# Shaping a minibinder for a Streptomyces pentapeptide repeat protein

The target, a pentapeptide repeat-containing protein from Streptomyces, or possibly one domain of it: MPTDPRAAAALRAWADGTDTYLDVVRLDLSATDLSGADIALGLLCEADLRRARLIDTDLYRAHLEGAALDEADLTGATHDTASPARTWRPGSPTGERTSRP

The starting minibinder, 74 residues long: SEARREEIRRDLRETLDGLYDEYLERVRDVEENAPEGERERLIRRLREETVDKYREAGAEFERKIREWKAEQAQ

Backbone model:
């Protein structure tokens, strides 16, 4: 479970068997273990996922724009979409906070 | 009873999948028609609109699940 109480509450609500999609927009999920999770179509825009474990996680059509993924483990994660690359790519951070040239 | 729960879940997923398709189509339209300097801002607005629609669909889904649970307690 993440240390941020709001993030923990969001994950608990989602995992509680409500059959909803994950909604953690702008929440701190750093170092959180989401391996094997079904988070397809989830809302993770601008979430902090640094050092998160996303091994074999289903990220099909998840909204990850602006999420921080530094040092996250995305081994085996599903990301298959015909969408433009601006939405998401395996092994690359999406929406870096820092400026680029 | 379980079949109804699964139907409600499937309906939500289909709704969200359709919203994602609409989002992608609108992003493509911005890429074709918007000035390059405004594309990031316009795409951010489209994302925010899609998040709002997801949350509306989720609220309706939660209402249906709550009703289904009440039937189980009958």
């Amino acid at each position: 479970m993440p240390t941020d109480p709001r993030a923990a509450a969001a994950l608990r609500a989602w995992a509680d068997g409500t059959d909803t999609y994950l909604d953690v927009v702008r929440l701190d999920l750093s170092a959180t273990d989401l391996s094997g999770a079904d988070i397809a179509l989830g809302l993770l825009c601008e979430a902090d996922l640094r050092r998160a474990r996303l091994i074999d996680t289903d990220l099909y059509r998840a909204h990850l724009e602006g999420a921080a993924l530094d040092e996250a483990d995305l081994t085996g994660a599903t990301h298959d979409t015909a969408s433009p690359a601006r939405t998401w790519r395996p092994g690359s951070p999406t929406g870096e906070r820092t400026s680029r040239p | 009873s379980e079949a109804r729960r699964e139907e409600i879940r499937r309906d939500l997923r289909e709704t969200l999948d359709g919203l994602y398709d609409e989002y992608l189509e609108r992003v493509r339209d911005v890429e074709e028609n918007a000035p390059e300097g405004e594309r990031e801002r316009l795409i951010r607005r489209l994302r925010e609109e899609t998040v709002d629609k997801y949350r509306e669909a989720g609220a309706e889904f939660e209402r249906k699940i709550r009703e289904w649970k009440a039937e189980q307690a009958q």

Two binder helices lie across the target's loops. There, target Tyr21, Leu41, Leu43 and His63 offer packing surfaces, while target Asp19, Asp23, Glu46, Arg61 and Glu65 offer charges. All structures and binding effects here are computed predictions, not laboratory measurements.

Each step mutates the parent, the best design so far. Residues belong to the binder unless marked as the target's.

## 1. R9I/D17E

What follows from making Arg9 nonpolar and lengthening Asp17? Computed binding goes down sharply. The original residues form salt bridges with target Asp19 and Arg61, respectively. The variant cannot be placed reliably, so either mutation could be responsible.

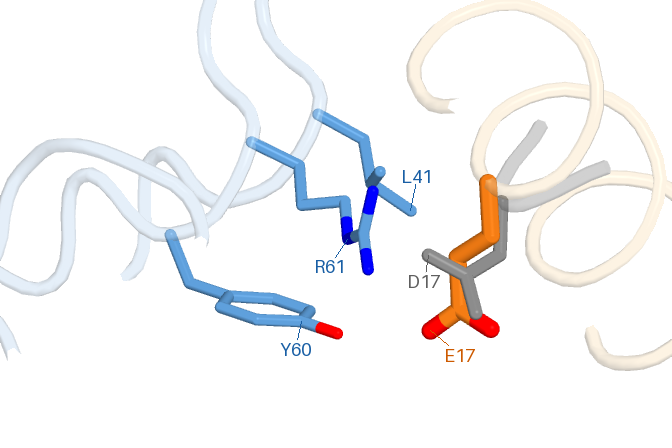
D17E beside target Leu41, Tyr60 and Arg61, with the old side chain gray, the new one orange and target residues blue. Only one of the repeated predictions is pictured each time, with dashes for its possible hydrogen bonds; the description keeps to bonds found in a majority of the models.

## 2. R9E/L16K

What if position 9 turns negative and position 16 positive? Computed binding goes down. Glu9 loses the bridge to target Asp19, and Lys16 keeps target Tyr21 but leaves target Leu41. Like charges and a charged group on a nonpolar patch are both plausible costs.

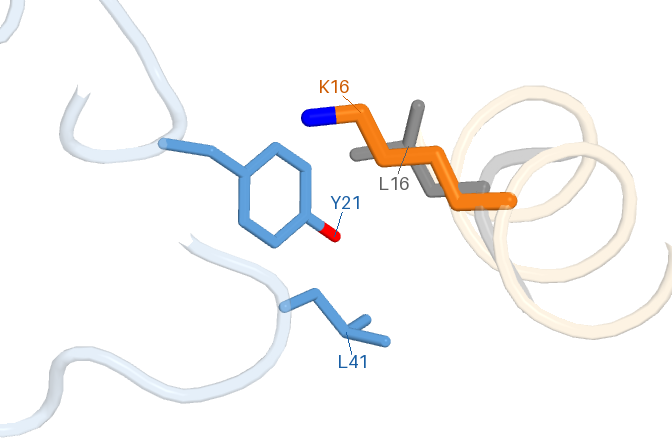
L16K beside target Tyr21 and Leu41.

## 3. L16Y/Y20K

Can tyrosine replace Leu16 while lysine replaces Tyr20? Computed binding falls steeply, leaving no dependable pose. Both original residues rest against target Leu41, and Tyr20 also covers target Arg61 and His63. Crowding at 16 or losing the broad ring at 20 may disrupt this packing.

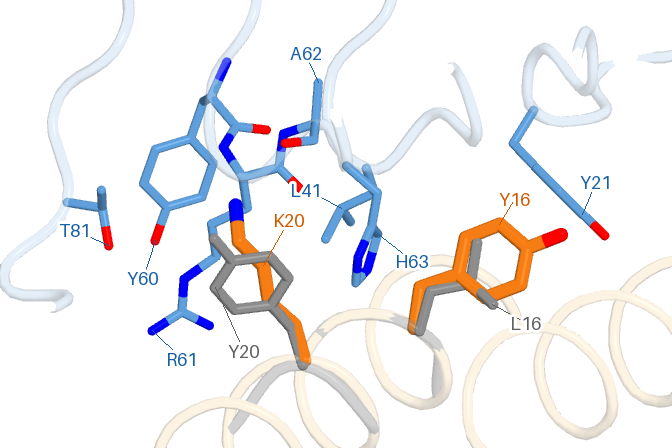
L16Y/Y20K laid onto the parent's pose, near target Tyr21, Leu41, Arg61 and His63.

## 4. R9N/Y23K

How do asparagine at 9 and lysine at 23 fare? Computed binding holds about level, and the parent stays. Asn9 gives up target Asp19, while Lys23 hydrogen-bonds to target His63 and takes over Arg47's bridge to target Glu65. Gains and losses may cancel.

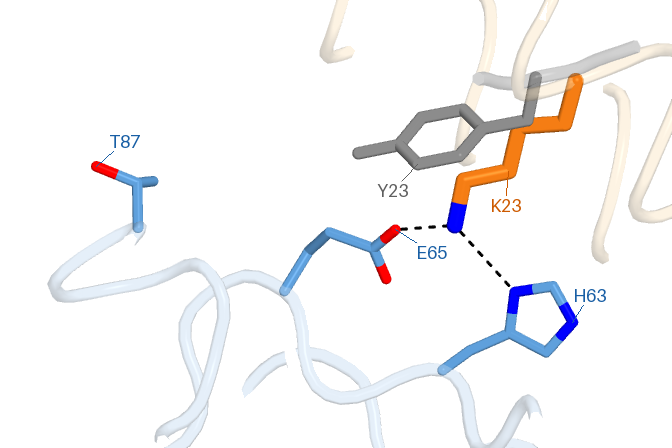
Y23K beside target His63, Glu65 and Thr87.

## 5. L16A/D21L

Suppose Leu16 shrinks and Asp21 becomes nonpolar? Computed binding drops far, and the binder's placement becomes uncertain. Alanine probably cannot span target Tyr21 and Leu41 as Leu16 does, and leucine cannot reproduce Asp21's salt bridge with target Arg61.

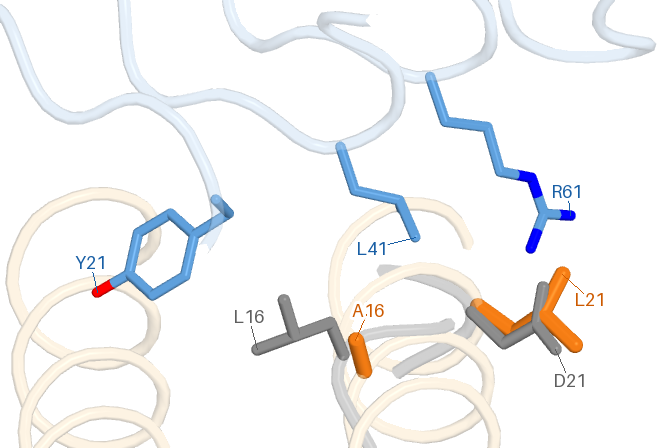
L16A/D21L laid onto the parent's pose, near target Tyr21, Leu41 and Arg61.

## 6. R47H/E62D

What do shorter side chains at 47 and 62 bring? Computed binding is essentially unchanged, so neither is kept. His47 still lies against target Cys45 and Glu65 but lacks arginine's salt bridges. Asp62 gains a hydrogen bond to the backbone of target Tyr21, perhaps compensating.

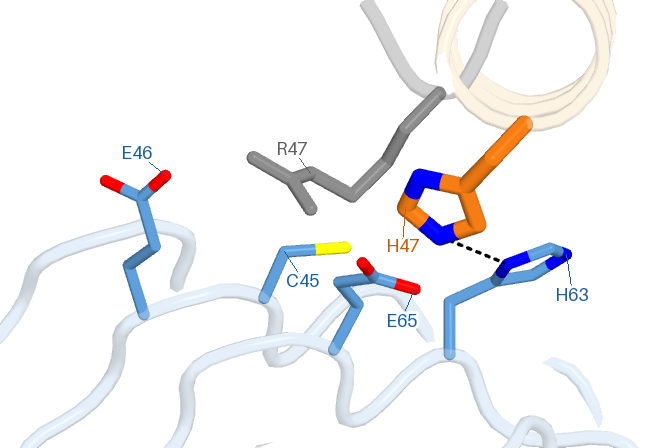
R47H beside target Cys45, Glu46 and Glu65.

## 7. L24G/R55K

How about glycine at 24 and lysine at 55? Computed binding declines, with no trustworthy pose. Leu24 only grazes the target, but glycine may loosen its helix. Lysine keeps Arg55's charge, though perhaps not the geometry of its bridge to target Asp23.

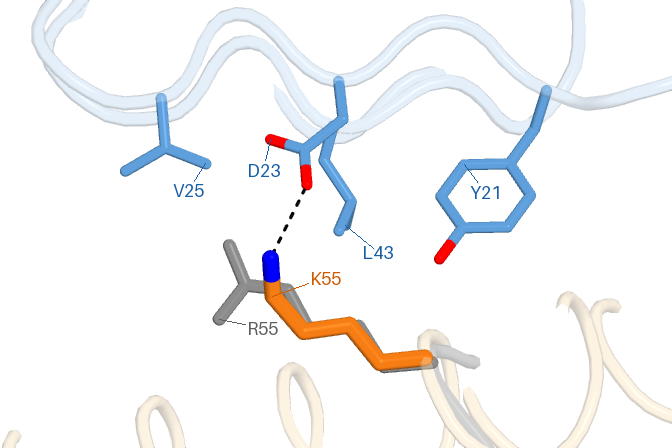
R55K beside target Tyr21, Asp23 and Val25.

## 8. R47M/F61H

What happens with methionine at 47 and histidine at 61? Computed binding goes up, and this becomes the parent. Met47 preserves packing against target Cys45 and Glu65, while His61 only brushes target Thr20. Arg47's salt bridges disappear, but Arg44 now pairs with target Glu46, and Glu48 with target Arg26. Packing may suffice at 47 when neighbours handle the charges, although neither mutation is tested alone.

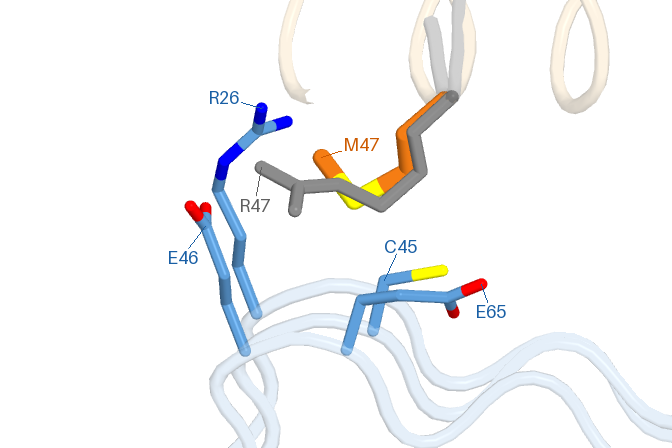
R47M beside target Arg26, Cys45, Glu46 and Glu65.

## 9. R9H/E31P

Where do histidine at 9 and proline at 31 lead? Computed binding goes down. His9 loses the bridge to target Asp19, and Pro31 loses a glancing contact with target Arg86. Since step 4 tolerates losing Arg9, proline's tendency to break helices may contribute.

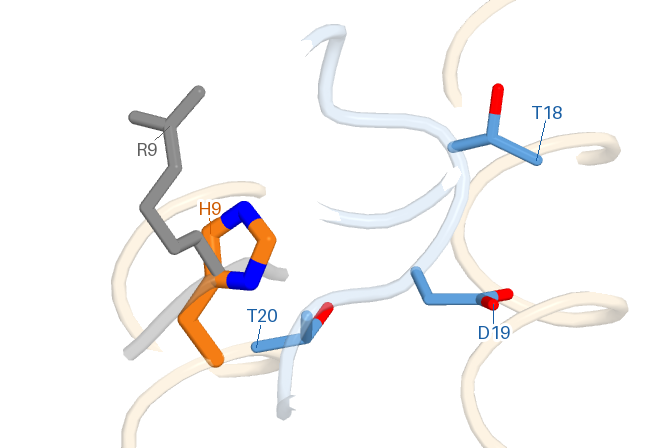
R9H beside target Thr18, Asp19 and Thr20.

## 10. E31K/R55L

What if Glu31 reverses charge and Arg55 becomes leucine? A large drop in computed binding follows, and no pose is convincing. Leucine cannot make Arg55's bridge to target Asp23, and Lys31 might be repelled by target Arg86.

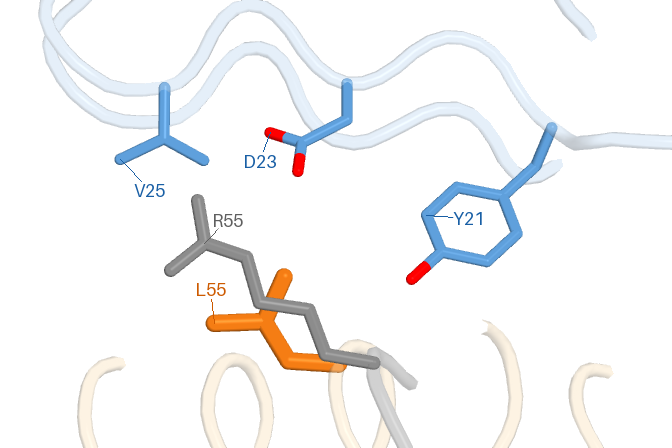
R55L beside target Tyr21, Asp23 and Val25.

## 11. D17V/V51Y

How does the site respond to valine at 17 and tyrosine at 51? Computed binding goes down steeply. Val17 touches target Arg61 without aspartate's polar bonds. Tyr51 leaves target Val25 and Leu43 for target Cys45, which Met47 loses, suggesting that the ring is too large for valine's place.

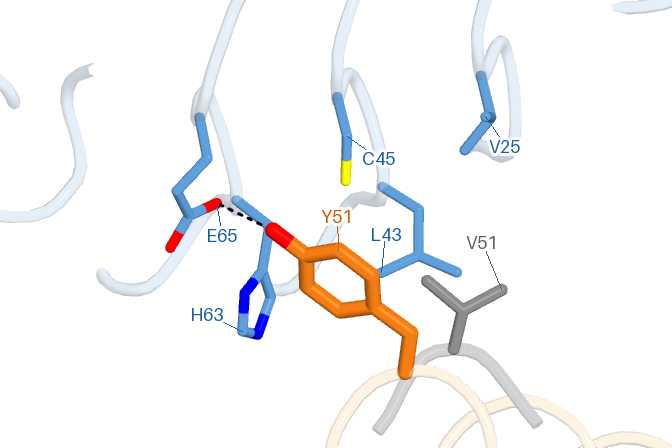
V51Y beside target Val25, Leu43 and Cys45.

## 12. R13I/Y54L

Do aliphatic residues suit positions 13 and 54? With this pair, computed binding plunges and the pose is unresolved. Arg13 only skims target Leu41, whereas Tyr54 lies against target Tyr21, Leu43 and His63. Leucine may fit that surface poorly, but the effects cannot be separated.

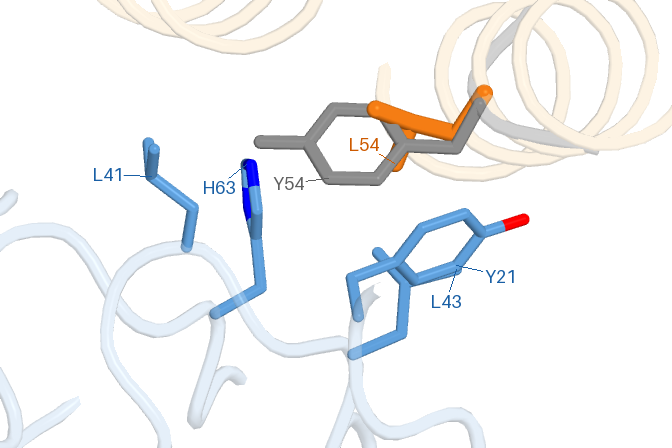
Y54L laid onto the parent's pose, near target Tyr21, Leu43 and His63.

## 13. T50Y/Y54S

Can the tyrosine move to 50, leaving serine at 54? Computed binding decreases. Tyr50 reaches target Leu43 and His63, but Ser54 no longer packs against target Tyr21 or His63, and Val51 loses target Leu43. Serine may offer too little nonpolar surface.

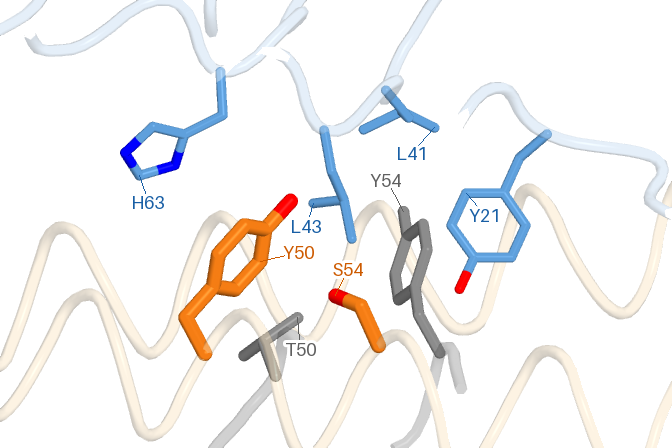
T50Y/Y54S beside target Tyr21, Leu43 and His63.

## 14. D17N/Y54V

What about asparagine at 17 with valine at 54? Computed binding rises, and both mutations carry forward. Asn17 trades the salt bridge with target Arg61 for a hydrogen bond. Val54 keeps target Tyr21 and Leu43 while releasing target His63. A compact nonpolar group seems sufficient, though the contacts do not explain the gain.

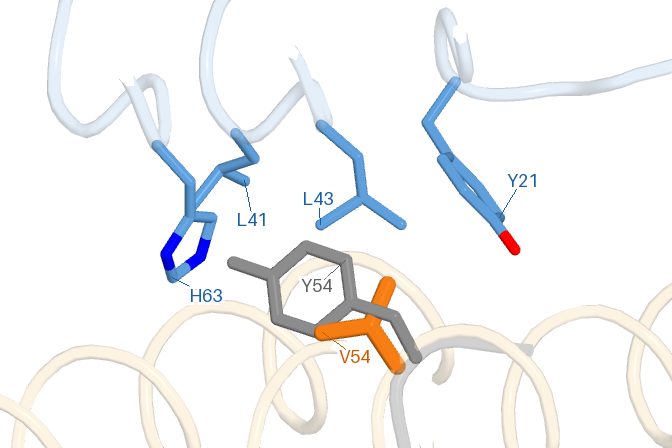
Y54V beside target Tyr21, Leu43 and His63.

## 15. E31R/R39Q

Does arginine at 31 with glutamine at 39 matter? Computed binding hardly moves, and the parent remains. Arg31 forfeits Glu31's bridge to target Arg86, and position 39 has no lasting contact either way. That bridge appears dispensable.

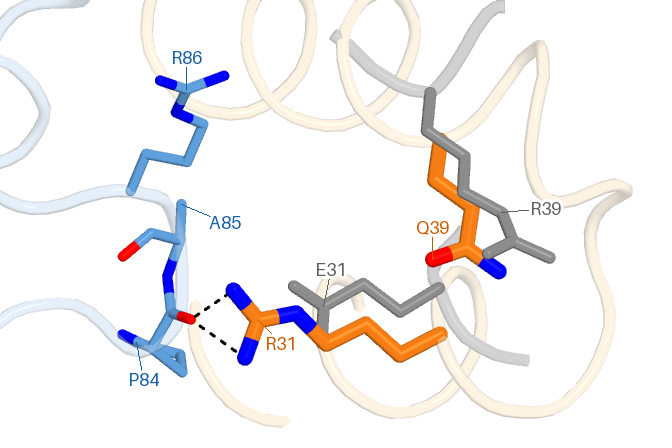
E31R/R39Q with target Pro84, Ala85 and Arg86.

## 16. R39Y/V54I

What comes of tyrosine at 39 and isoleucine at 54? Computed binding goes down. Tyr39 meets target Arg86, which loses its bridge to Glu31, and Ile54 adds contact with target His63. The cause is unclear, but extra contacts need not mean a better fit.

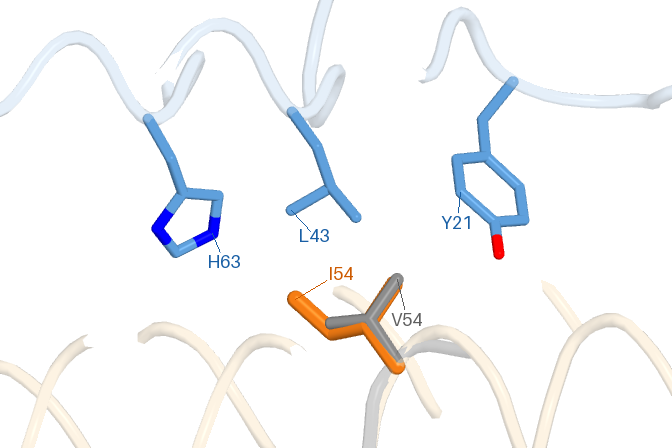
V54I beside target Tyr21, Leu43 and His63.

## 17. D21Q/R55Y

Can neutral polar residues stand in for Asp21 and Arg55? Computed binding falls heavily, without a reliable pose. The parent's salt bridges to target Arg61 and Asp23 cannot form, which may remove an anchor from each helix.

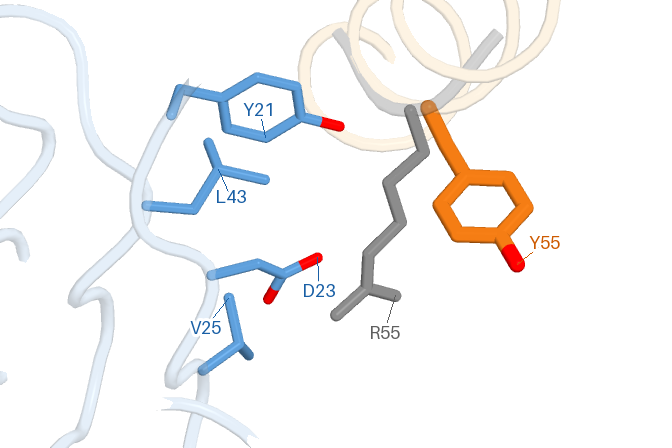
R55Y laid onto the parent's pose, near target Tyr21, Asp23 and Val25.

## 18. L12F/I65K

What do phenylalanine at 12 and lysine at 65 do? Computed binding goes up, giving a new parent. Position 12 shifts from target Thr20 to target Tyr21, which Leu16 releases. Unlike isoleucine, Lys65 hydrogen-bonds to the backbone of target Thr18 and Asp19, and His61 now bonds to target Asp19 too. Aromatic packing, the polar network or both may explain the rise.

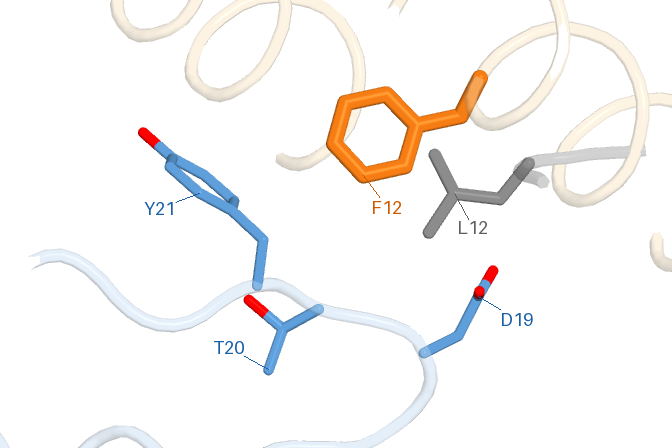
L12F beside target Asp19, Thr20 and Tyr21.

## 19. E40G/R44E

What if Glu40 becomes glycine and Arg44 reverses charge? Computed binding stays about the same, so the parent is retained. Position 40 makes no stable contact. Arg44 pairs with target Glu46 but sits near positive target Arg26, whereas Glu44 faces a like charge in target Glu46. These mixed surroundings may favor neither sign.

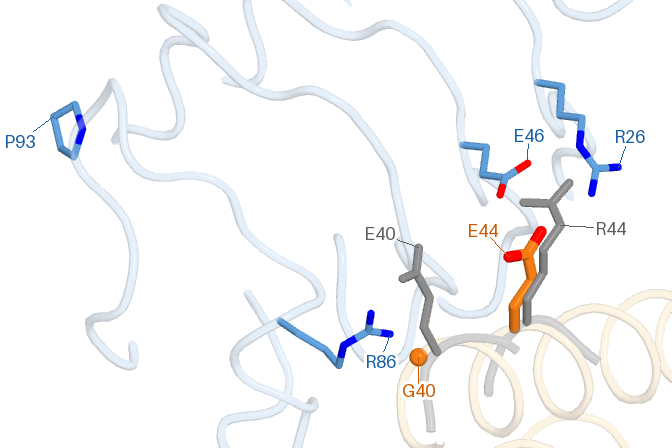
E40G/R44E with target Arg26, Glu46 and Arg86.

## The resulting design

The best design comes from step 18 and carries L12F/D17N/R47M/Y54V/F61H/I65K. Its computed binding is far above the start's, and its interface is predicted with confidence.

Its sequence: SEARREEIRRDFRETLNGLYDEYLERVRDVEENAPEGERERLIRRLMEETVDKVREAGAEHERKKREWKAEQAQ

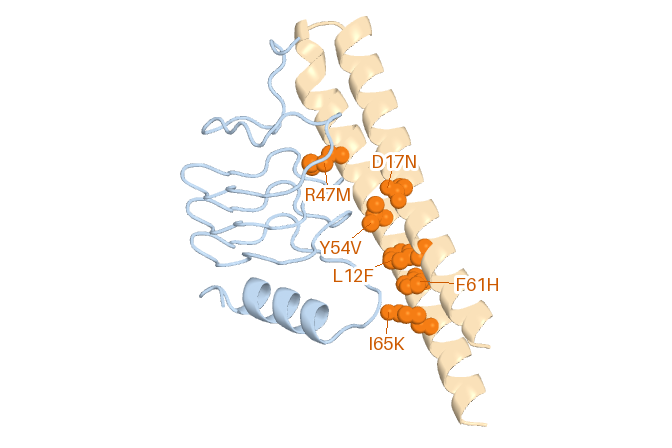
The whole final complex, with the target pale blue, the binder pale orange and mutated side chains as orange spheres.

## What this target wants

Because the mutations come in pairs, preferences at single positions are inferences. The predictions favor a closely fitted nonpolar centre: Phe12 on target Tyr21, Leu16 on target Leu41, Tyr20's ring across target Arg61 and His63, and compact Val51 and Val54 around target Leu43. Flexible Met47 covers target Cys45, Glu46 and Glu65.

Around that centre, they favor matched polar partners: hydrogen-bonding Asn17 and acidic Asp21 for target Arg61, Arg55 for target Asp23, and His61 and Lys65 for the loop around target Asp19. Arg9 also pairs with that aspartate, though its loss is tolerated alongside Y23K. Charge at 31 and 44 seems to matter little.

The predictions argue against replacing Leu16 or Arg55, adding bulk at 51, putting glutamate or valine at 17, and putting glycine at 24 or proline at 31. At 54, variants with leucine, isoleucine or serine all lower computed binding, so the shape of the side chain appears to matter along with its nonpolar character.